# Design review: a nanobody against a surface-adhesin protein E-like domain

The target is a surface-adhesin protein E-like domain-containing protein from unclassified Rhodocyclales, and the binder is a 120-residue nanobody.

Target sequence: MRKAILMVLLTAMCSRAMADWVAIDDASYGRTYVNPGTISKSGELVKVWELIDLKQSREHEGKSFFSFTSEVEYDCVRKTFQVLNTAGLTEHMAKGEVIAGGAGPRQWRPVTGGTAAERSWRFVCGKK

Starting binder sequence: QVQLVESGGGLVQPGGSLRLSCAASGFTFSDYTMSWVRQAPGEGFEWVSSISTDGTIDDGDSAKGRFTTSRDDAKNTLYLQMSNLQPEDTGVYYCATGLEFGDYYLILSWGQGTQVTVSS

This is the structural model for those sequences.
């Protein structure tokens, strides 16, 4: 029996995320992490869970969230990415309750140089 | 509590125009990036465009040159002016609110959508 996809992903992600986040970028809005244990390859496509730990909380429906996670798929050859799922969480480092998110718009976008997406792409695609 | 209500969809002929609106309530509209996302029958979601809190517009490939996105923060309303519509533009158009962090866009809430059908 499967619960809602968001609930299942949150449960698995909490167990794993607490042990395995690797920092890849530090920007004014927050620090970005990848979870290497969530890397899933299919041909030239790679899925991974990422986390942005916010430096300043944001509000949604009367509750604050302090971090959000994204399931991101990279095309290692075309150097593009899309976001499959997102979740906003009430505590730092993907802790607390999920209060926002869902399926992403699943649109392939270019990985732009000098961005967190490029650093994640390098990490998950085995680039230098 | 957050409500996003799209309107203005309908049936048009190829080459026609439509103006979509999204009435927003239950949050401080001016603090959020607003976007249009569409879903064609049997397909996944496609980002159409977004407009940031400072008015900066980011168009997806399907929107460039044909669609104009705008917001009226005083009326809590997001608009999409569509022109030169083609059958490929057929789908349900959703209003979404969210936040941008670098290259990432966190969608916080979705509307129910409005149907756009382009056929001769």
């Amino acid at each position: 029996m499967r619960k809602a996809i968001l609930m299942v992903l949150l449960t698995a992600m909490c167990s794993r995320a607490m042990a395995d986040w690797v920092a890849i970028d530090d920007a004014s809005y927050g620090r970005t992490y990848v979870n290497p244990g969530t890397i899933s390859k299919s041909g030239e496509l790679v899925k991974v869970w990422e986390l942005i730990d916010l430096k300043q909380s944001r509000e949604h429906e009367g509750k604050s969230f302090f971090s959000f996670t994204s399931e991101v798929e990279y095309d290692c050859v075309r150097k593009t990415f899309q976001v499959l799922n997102t979740a906003g969480l009430t505590e730092h480092m993907a802790k607390g309750e999920v209060i926002a998110g869902g399926a992403g718009p699943r649109q392939w976008r270019p990985v732009t140089g000098g961005t967190a997406a490029e650093r994640s792409w390098r990490f998950v695609c085995g680039k230098k | 509590q957050v409500q996003l209500v799209e309107s203005g969809g309908g049936l048009v002929q190829p080459g026609g125009s439509l103006r979509l609106s999204c009435a927003a309530s239950g949050f401080t509209f001016s603090d959020y990036t607003m976007s249009w996302v569409r879903q064609a029958p049997g397909e996944g979601f496609e980002w159409v465009s977004s407009i940031s809190t400072d008015g900066t517009i980011d168009d997806g490939d399907s929107a460039k040159g044909r669609f104009t996105t705008s917001r009226d923060d005083a009326k809590n309303t997001l608009y999409l002016q569509m022109s030169n519509l083609q059958p490929e533009d057929t789908g349900v158009y959703y209003c979404a609110t969210g936040l941008e962090f670098g290259d990432y866009y966190l969608i916080l809430s979705w509307g129910q959508g409005t149907q756009v059908t382009v056929s001769s």

Residues are numbered sequentially along each chain, with no antibody numbering scheme. All structures and binding changes here are computed predictions, not measurements.

The site lies mostly on the target's strands, where Ile52, Leu54, Phe65, Phe68 and Phe81 offer a hydrophobic surface, with Glu50 and Tyr74 as polar partners. The binder's CDR3 covers it with Leu99, Phe101, Tyr104, Leu106 and Leu108, while Asp103 reaches target Thr115 and Ala117 at the start of a helix. Elsewhere, binder Tyr32 hydrogen-bonds to the backbone of target Glu59, binder Asp58 forms a salt bridge with target Arg109, and the framework rests against target Glu61, Pro105 and Gln107.

Each mutant is made from the parent sequence, meaning the best design up to that point.

## Binder Tyr104 and the target's strands

With Tyr104 to Ser and Leu108 to Ile, predicted binding weakens. Tyr104 hydrogen-bonds to target Glu50 and Tyr74 and lies against Ile52, Phe68 and Phe81, whereas serine keeps only Phe68. Ile108 retains target His60 but trades Phe65 for Ala100. Losing the tyrosine's ring and reach is the likelier cause, though the mutations are not tested separately. The starting design remains the parent.

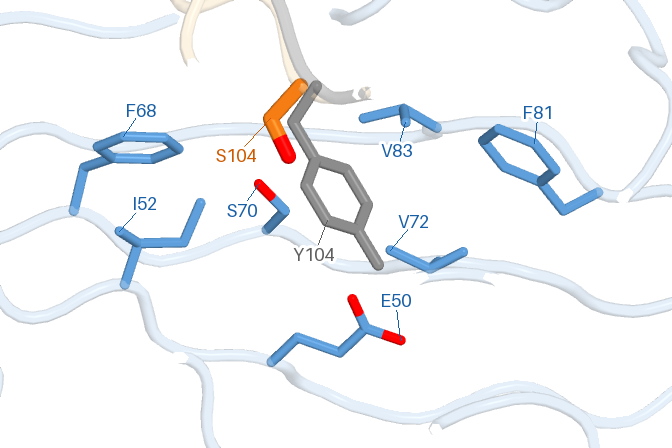
Tyr104 to Ser, with the old side chain in gray, the new one in orange, and target residues including Glu50, Ile52, Phe68 and Phe81 in blue. The close-ups each come from a single predicted structure, whose polar contacts are dashed; the text counts only contacts that most of the models share.

The mutant carrying Tyr104 to His and Leu106 to Gly, compared with the parent sequence, is predicted to have much lower affinity. It cannot be placed reliably on the target, so its contacts are unknown. In the parent, Leu106 sits against target Phe65, Phe68 and Thr86. Glycine has no side chain to cover that patch, and histidine may be too short to reproduce the tyrosine's hydrogen bonds.

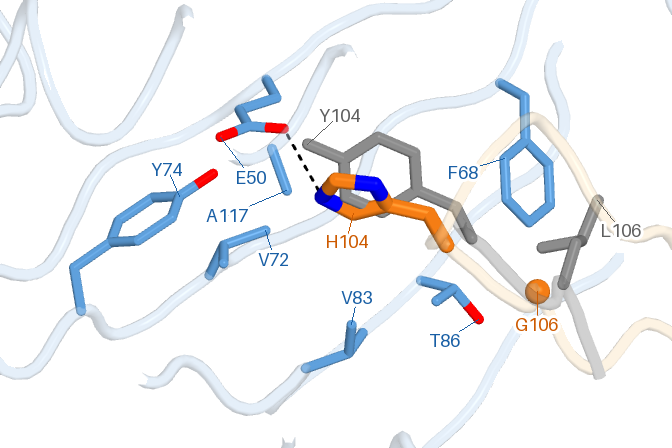
Tyr104 to His and Leu106 to Gly, with target Glu50, Phe68, Tyr74 and Thr86.

## CDR1 and the middle of CDR3

Introducing Tyr32 to Phe and Phe101 to Tyr within the binding loops favors binding in the prediction. Phe32 gives up the hydrogen bond to the target's Glu59 backbone. Tyr101 keeps target Tyr29, Leu54 and Phe68 but no longer leans on Arg58, while binder Val37 and Trp110 gain contact with target Pro105. A closer seating of the framework may contribute, since the local contacts do not explain the gain. Both mutations enter the parent sequence.

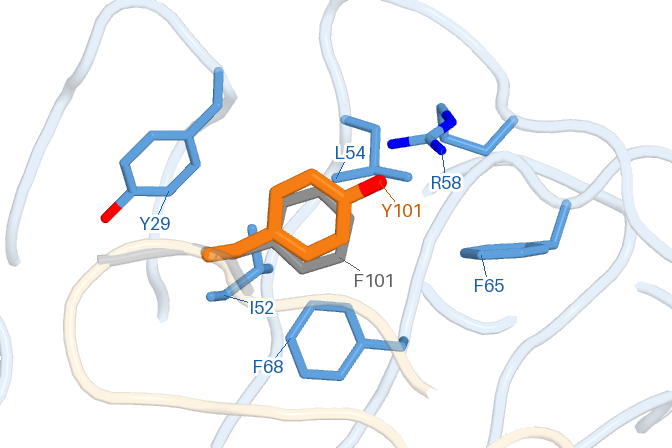
Phe101 to Tyr, with target Tyr29, Leu54, Arg58 and Phe68.

With Gly102 to Arg and Tyr105 to Leu, modelled binding weakens sharply. No dependable bound arrangement emerges, although the original residues contribute little direct contact: Gly102 grazes target Tyr29, and Tyr105 grazes target Thr86 and Arg109. They may instead support the shape of CDR3, or arginine may not fit where glycine does.

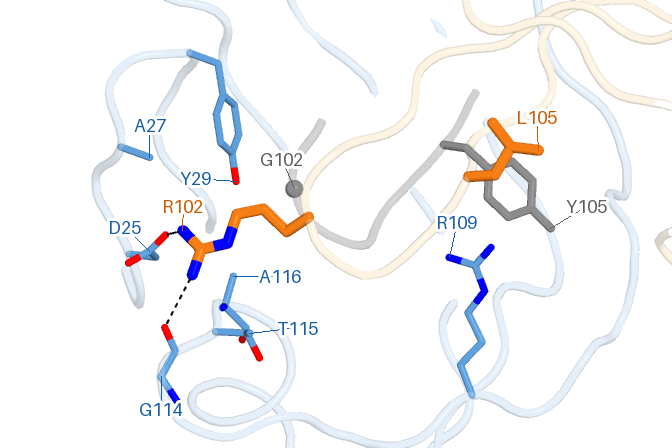
Gly102 to Arg and Tyr105 to Leu, with target Tyr29, Arg109 and Thr115.

Combining Phe32 to Tyr with Leu106 to Val is predicted to reduce affinity greatly relative to the parent sequence. Tyr32 recovers its bond to the target's Glu59 backbone, but Val106 holds only target Phe68, losing Phe65 and Thr86. Binder Val37 and Phe45 also leave target Pro105, and Tyr104 leaves target Phe68. The shorter, β-branched valine is the more plausible cause, as it appears unable to span the leucine's patch.

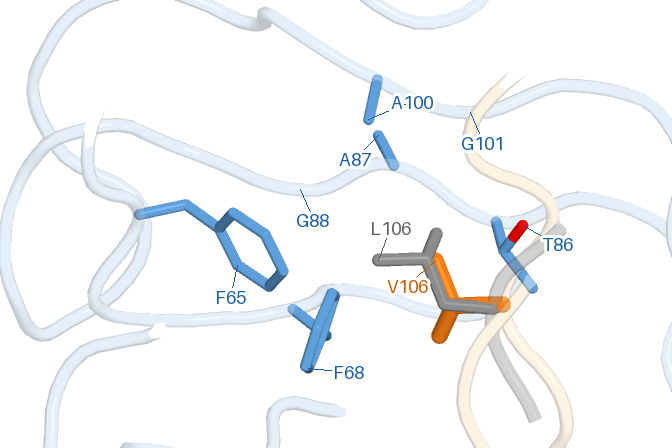
Leu106 to Val, with target Phe65, Phe68 and Thr86.

Phe32 to Asp and Tyr101 to Phe, both within the binding region, strongly disfavor predicted binding. Asp32 finds no stable partner, and Phe101 resumes its original contacts, including target Arg58. Binder Val37, Phe45 and Trp110 all come away from target Pro105. The cost could lie in the lost ring at 32, the lost hydroxyl at 101, or both.

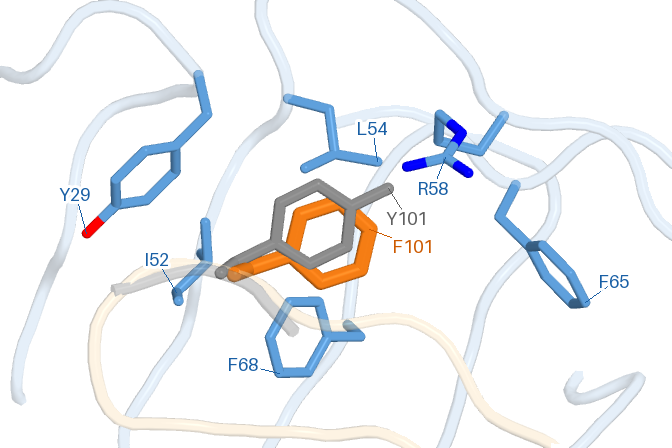
Tyr101 to Phe, with target Tyr29, Leu54, Arg58 and Phe68.

With Tyr104 to His and Leu106 to Thr, computed binding falls steeply. The binder's position becomes too uncertain to read contacts from. Threonine is smaller and more polar than leucine, probably a poor match for target Phe65 and Phe68, and histidine again replaces the tyrosine that bonds to target Glu50 and Tyr74. Histidine is never tried alone, so its share of the loss is unknown.

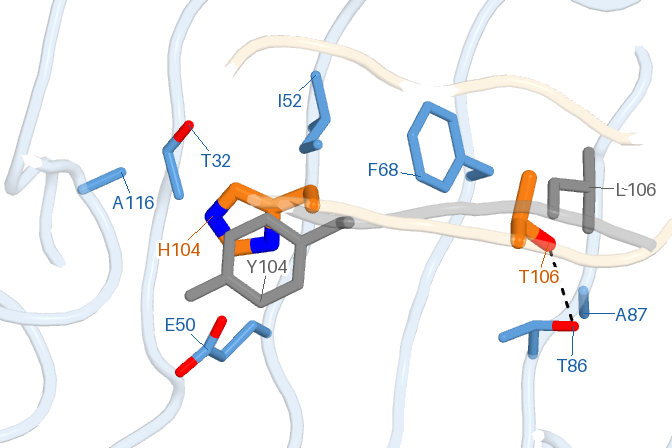
Tyr104 to His and Leu106 to Thr, with target Glu50, Ile52, Phe68 and Thr86.

## Binder position 103 and its neighbors

The pair Phe32 to Tyr and Asp103 to Glu, compared with the parent sequence, is predicted to enhance affinity. Tyr32 again bonds to the target's Glu59 backbone. Asp103 hydrogen-bonds to target Thr115 and, through its own backbone, to Arg109. Glu103 drops the Arg109 bond but keeps the one to Thr115, adds bonds to the backbone of target Ala116 and Ala117, and lies against Phe81 and Ala117.

Backbone NH groups at the start of a helix are good partners for a carboxylate, and glutamate's extra methylene probably brings them within reach. Tyr32 may also contribute. Both mutations are kept, so the parent now carries Tyr32, Tyr101 and Glu103.

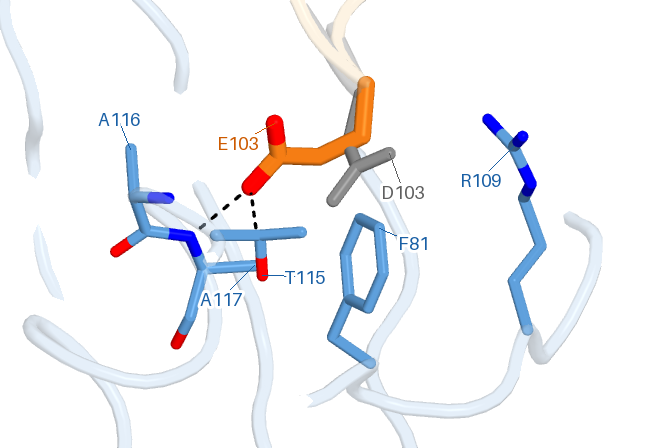
Asp103 to Glu, with target Phe81, Arg109, Thr115, Ala116 and Ala117.

Within CDR3, Glu103 to Leu and Ser109 to His are expected to disfavor binding heavily. The modelled complex is too uncertain to interpret, but a leucine side chain cannot accept the hydrogen bonds that glutamate makes around the target's helix. Ser109 only brushes target His60 and Glu61, and the larger histidine may add a cost of its own.

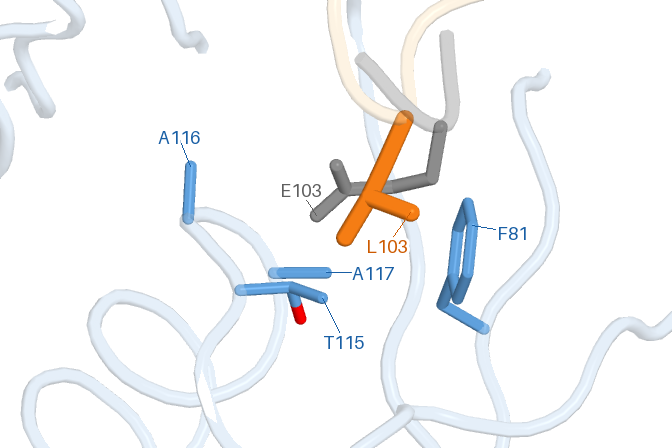
Glu103 to Leu, with target Phe81, Thr115, Ala116 and Ala117.

With Gly102 to Ala and Leu106 to Ala, predicted binding is far weaker, and the binder has no well-defined placement. In the parent, Leu106 covers target Phe65, Phe68 and Gly88, which a methyl group is unlikely to manage. Alanine at 102 may also restrict a backbone conformation that glycine allows.

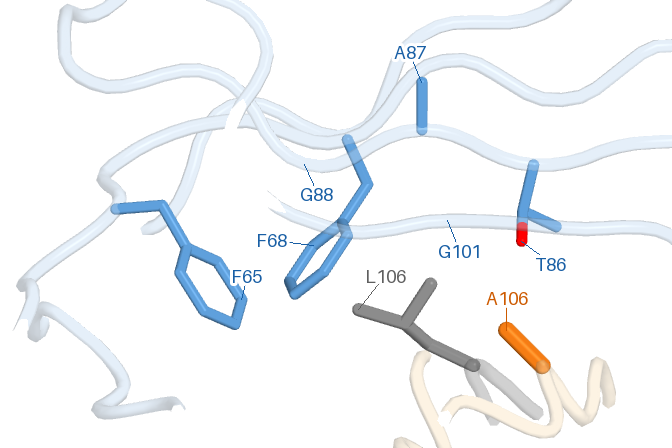
Leu106 to Ala, with target Phe65, Phe68 and Gly88.

Set against the parent sequence, Tyr101 to Asn with Tyr104 to Met is predicted to cut affinity severely. No trustworthy structure results. The mutant lacks both the ring that meets target Tyr29, Leu54 and Phe68 and the ring that meets target Ile52, Phe68, Phe81 and Val83. Methionine is hydrophobic, but has no hydroxyl to offer target Glu50 and Tyr74.

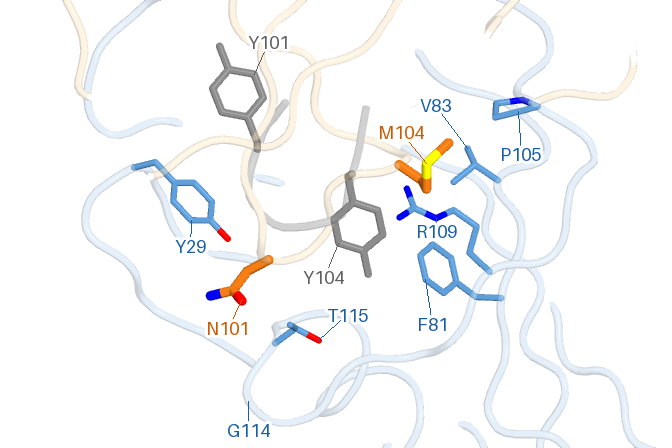
Tyr101 to Asn and Tyr104 to Met, with target Tyr29, Phe81 and Val83.

## The patch around target Arg58 and Phe65

Leu99 to Gln and Tyr101 to Leu in the binding region strongly disfavor modelled binding. Leu99 rests against target Arg58 and Phe65, whereas glutamine hydrogen-bonds to Arg58 and loses Phe65. Leu101 keeps target Leu54 and Phe68 but not Tyr29, and binder Val37 and Phe45 lose target Pro105. The new hydrogen bond apparently does not repay the lost nonpolar contact.

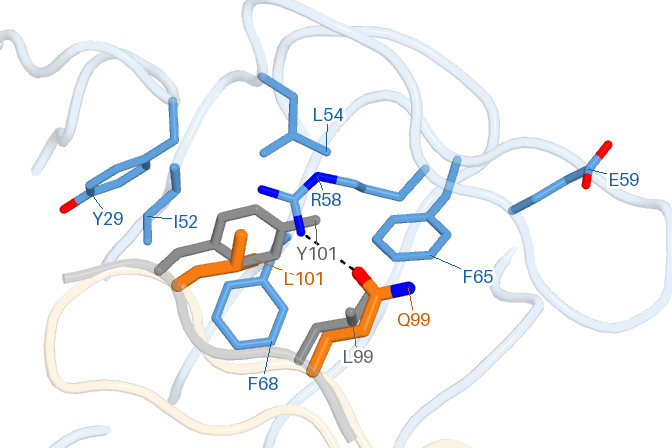
Leu99 to Gln and Tyr101 to Leu, with target Tyr29, Leu54, Arg58, Phe65 and Phe68.

With Leu99 to Val and Leu108 to Phe, computed binding drops a long way. Val99 exchanges target Phe65 for Phe68. Phe108 keeps target His60 and Phe65 and spreads onto Arg58, Phe68 and Ala100, but its backbone no longer bonds to His60. Binder Val37 and Phe45 lose target Pro105, and Tyr104 loses target Phe68. The larger ring may gain its local contacts at the expense of the overall fit.

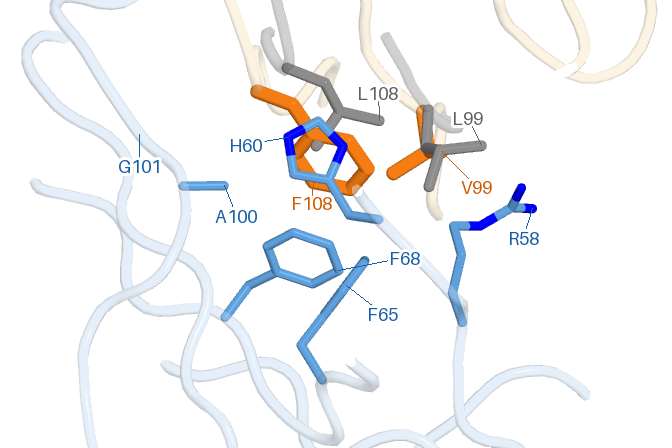
Leu99 to Val and Leu108 to Phe, with target Arg58, His60, Phe65, Phe68 and Ala100.

Asp31 to Glu together with Leu99 to Asn is predicted to leave affinity far below that of the parent sequence. Either acid at 31 only skims target Arg58, while Asn99 has just marginal contact with target Arg58 and Phe65. That points to the loss of leucine's nonpolar bulk as the likelier cause.

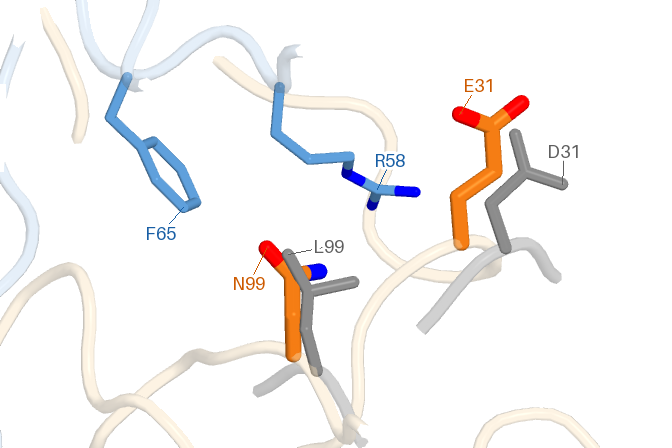
Asp31 to Glu and Leu99 to Asn, with target Arg58 and Phe65.

## Charged side chains in CDR2 and CDR3

Asp58 to Glu and Leu106 to Glu within the binder's loops are expected to disfavor binding greatly. The binder settles in no reliable position, so the fate of its salt bridge to target Arg109 is unknown. Glu106 would bring a charge against target Phe65 and Phe68, where shedding water is likely to be costly.

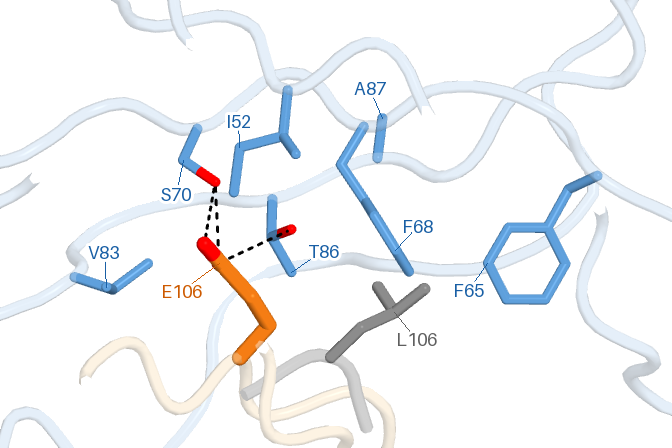
Leu106 to Glu, with target Phe65, Phe68 and Thr86.

With Glu103 to Lys and Ser109 to His, predicted binding weakens drastically. Lys103 abandons target Thr115, Ala116 and Ala117, forming a salt bridge with Glu50 and touching Val72 and Phe81. His109 hydrogen-bonds to target His60 and Glu61. Meanwhile, binder Tyr104 loses target Tyr74 and Phe68, and Leu108 loses its backbone bond to target His60. The new polar pairings seem to displace more valuable ones, and the parent stays unchanged.

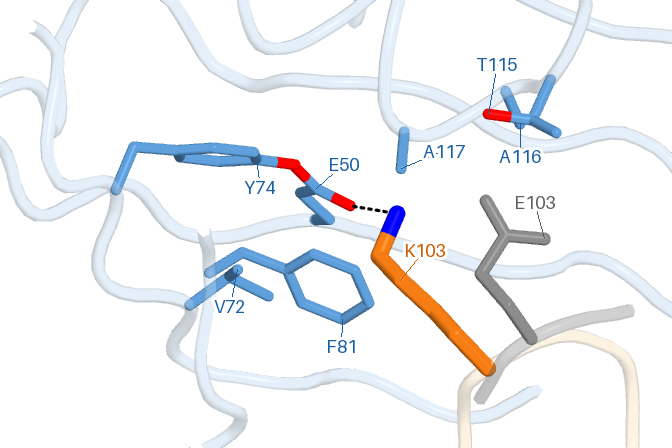
Glu103 to Lys, with target Glu50, Val72, Tyr74, Phe81 and Thr115.

## The whole interface

The best design differs from the start by Phe101 to Tyr and Asp103 to Glu, with position 32 back at tyrosine. It is predicted to bind far better than the starting design, with moderate confidence in the modelled interface.

Final binder sequence: QVQLVESGGGLVQPGGSLRLSCAASGFTFSDYTMSWVRQAPGEGFEWVSSISTDGTIDDGDSAKGRFTTSRDDAKNTLYLQMSNLQPEDTGVYYCATGLEYGEYYLILSWGQGTQVTVSS

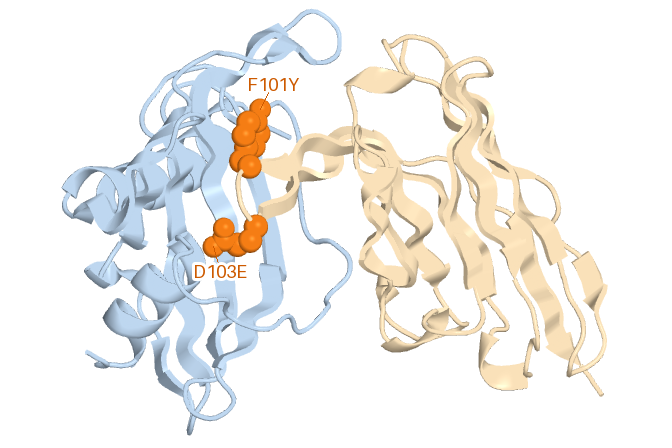
The final complex, with the target in pale blue, the binder in pale orange, and binder Tyr101 and Glu103 as orange spheres.

The predictions favor a CDR3 that covers the target's hydrophobic strands and supplies polar groups at specific points. Binder position 104 suits a tyrosine, with its ring against target Ile52, Phe68 and Phe81 and hydrogen bonds to Glu50 and Tyr74. Position 101 suits an aromatic ring, tyrosine in the best design, and position 103 suits an acid long enough to reach the backbone of target Ala116 and Ala117. Leucines at 99, 106 and 108 fit around target Phe65. The best design also keeps Tyr32, Asp58 and Gly102, and seats its framework against target Pro105.

Because every mutant carries paired mutations, these single-position preferences are inferences. The predictions argue against shrinking those leucines or making them polar, replacing the rings at 101 and 104, adding a side chain at 102, or putting a nonpolar or positive residue at 103. They also disfavor new contacts that come at the cost of Tyr104's fit or the framework's hold on target Pro105.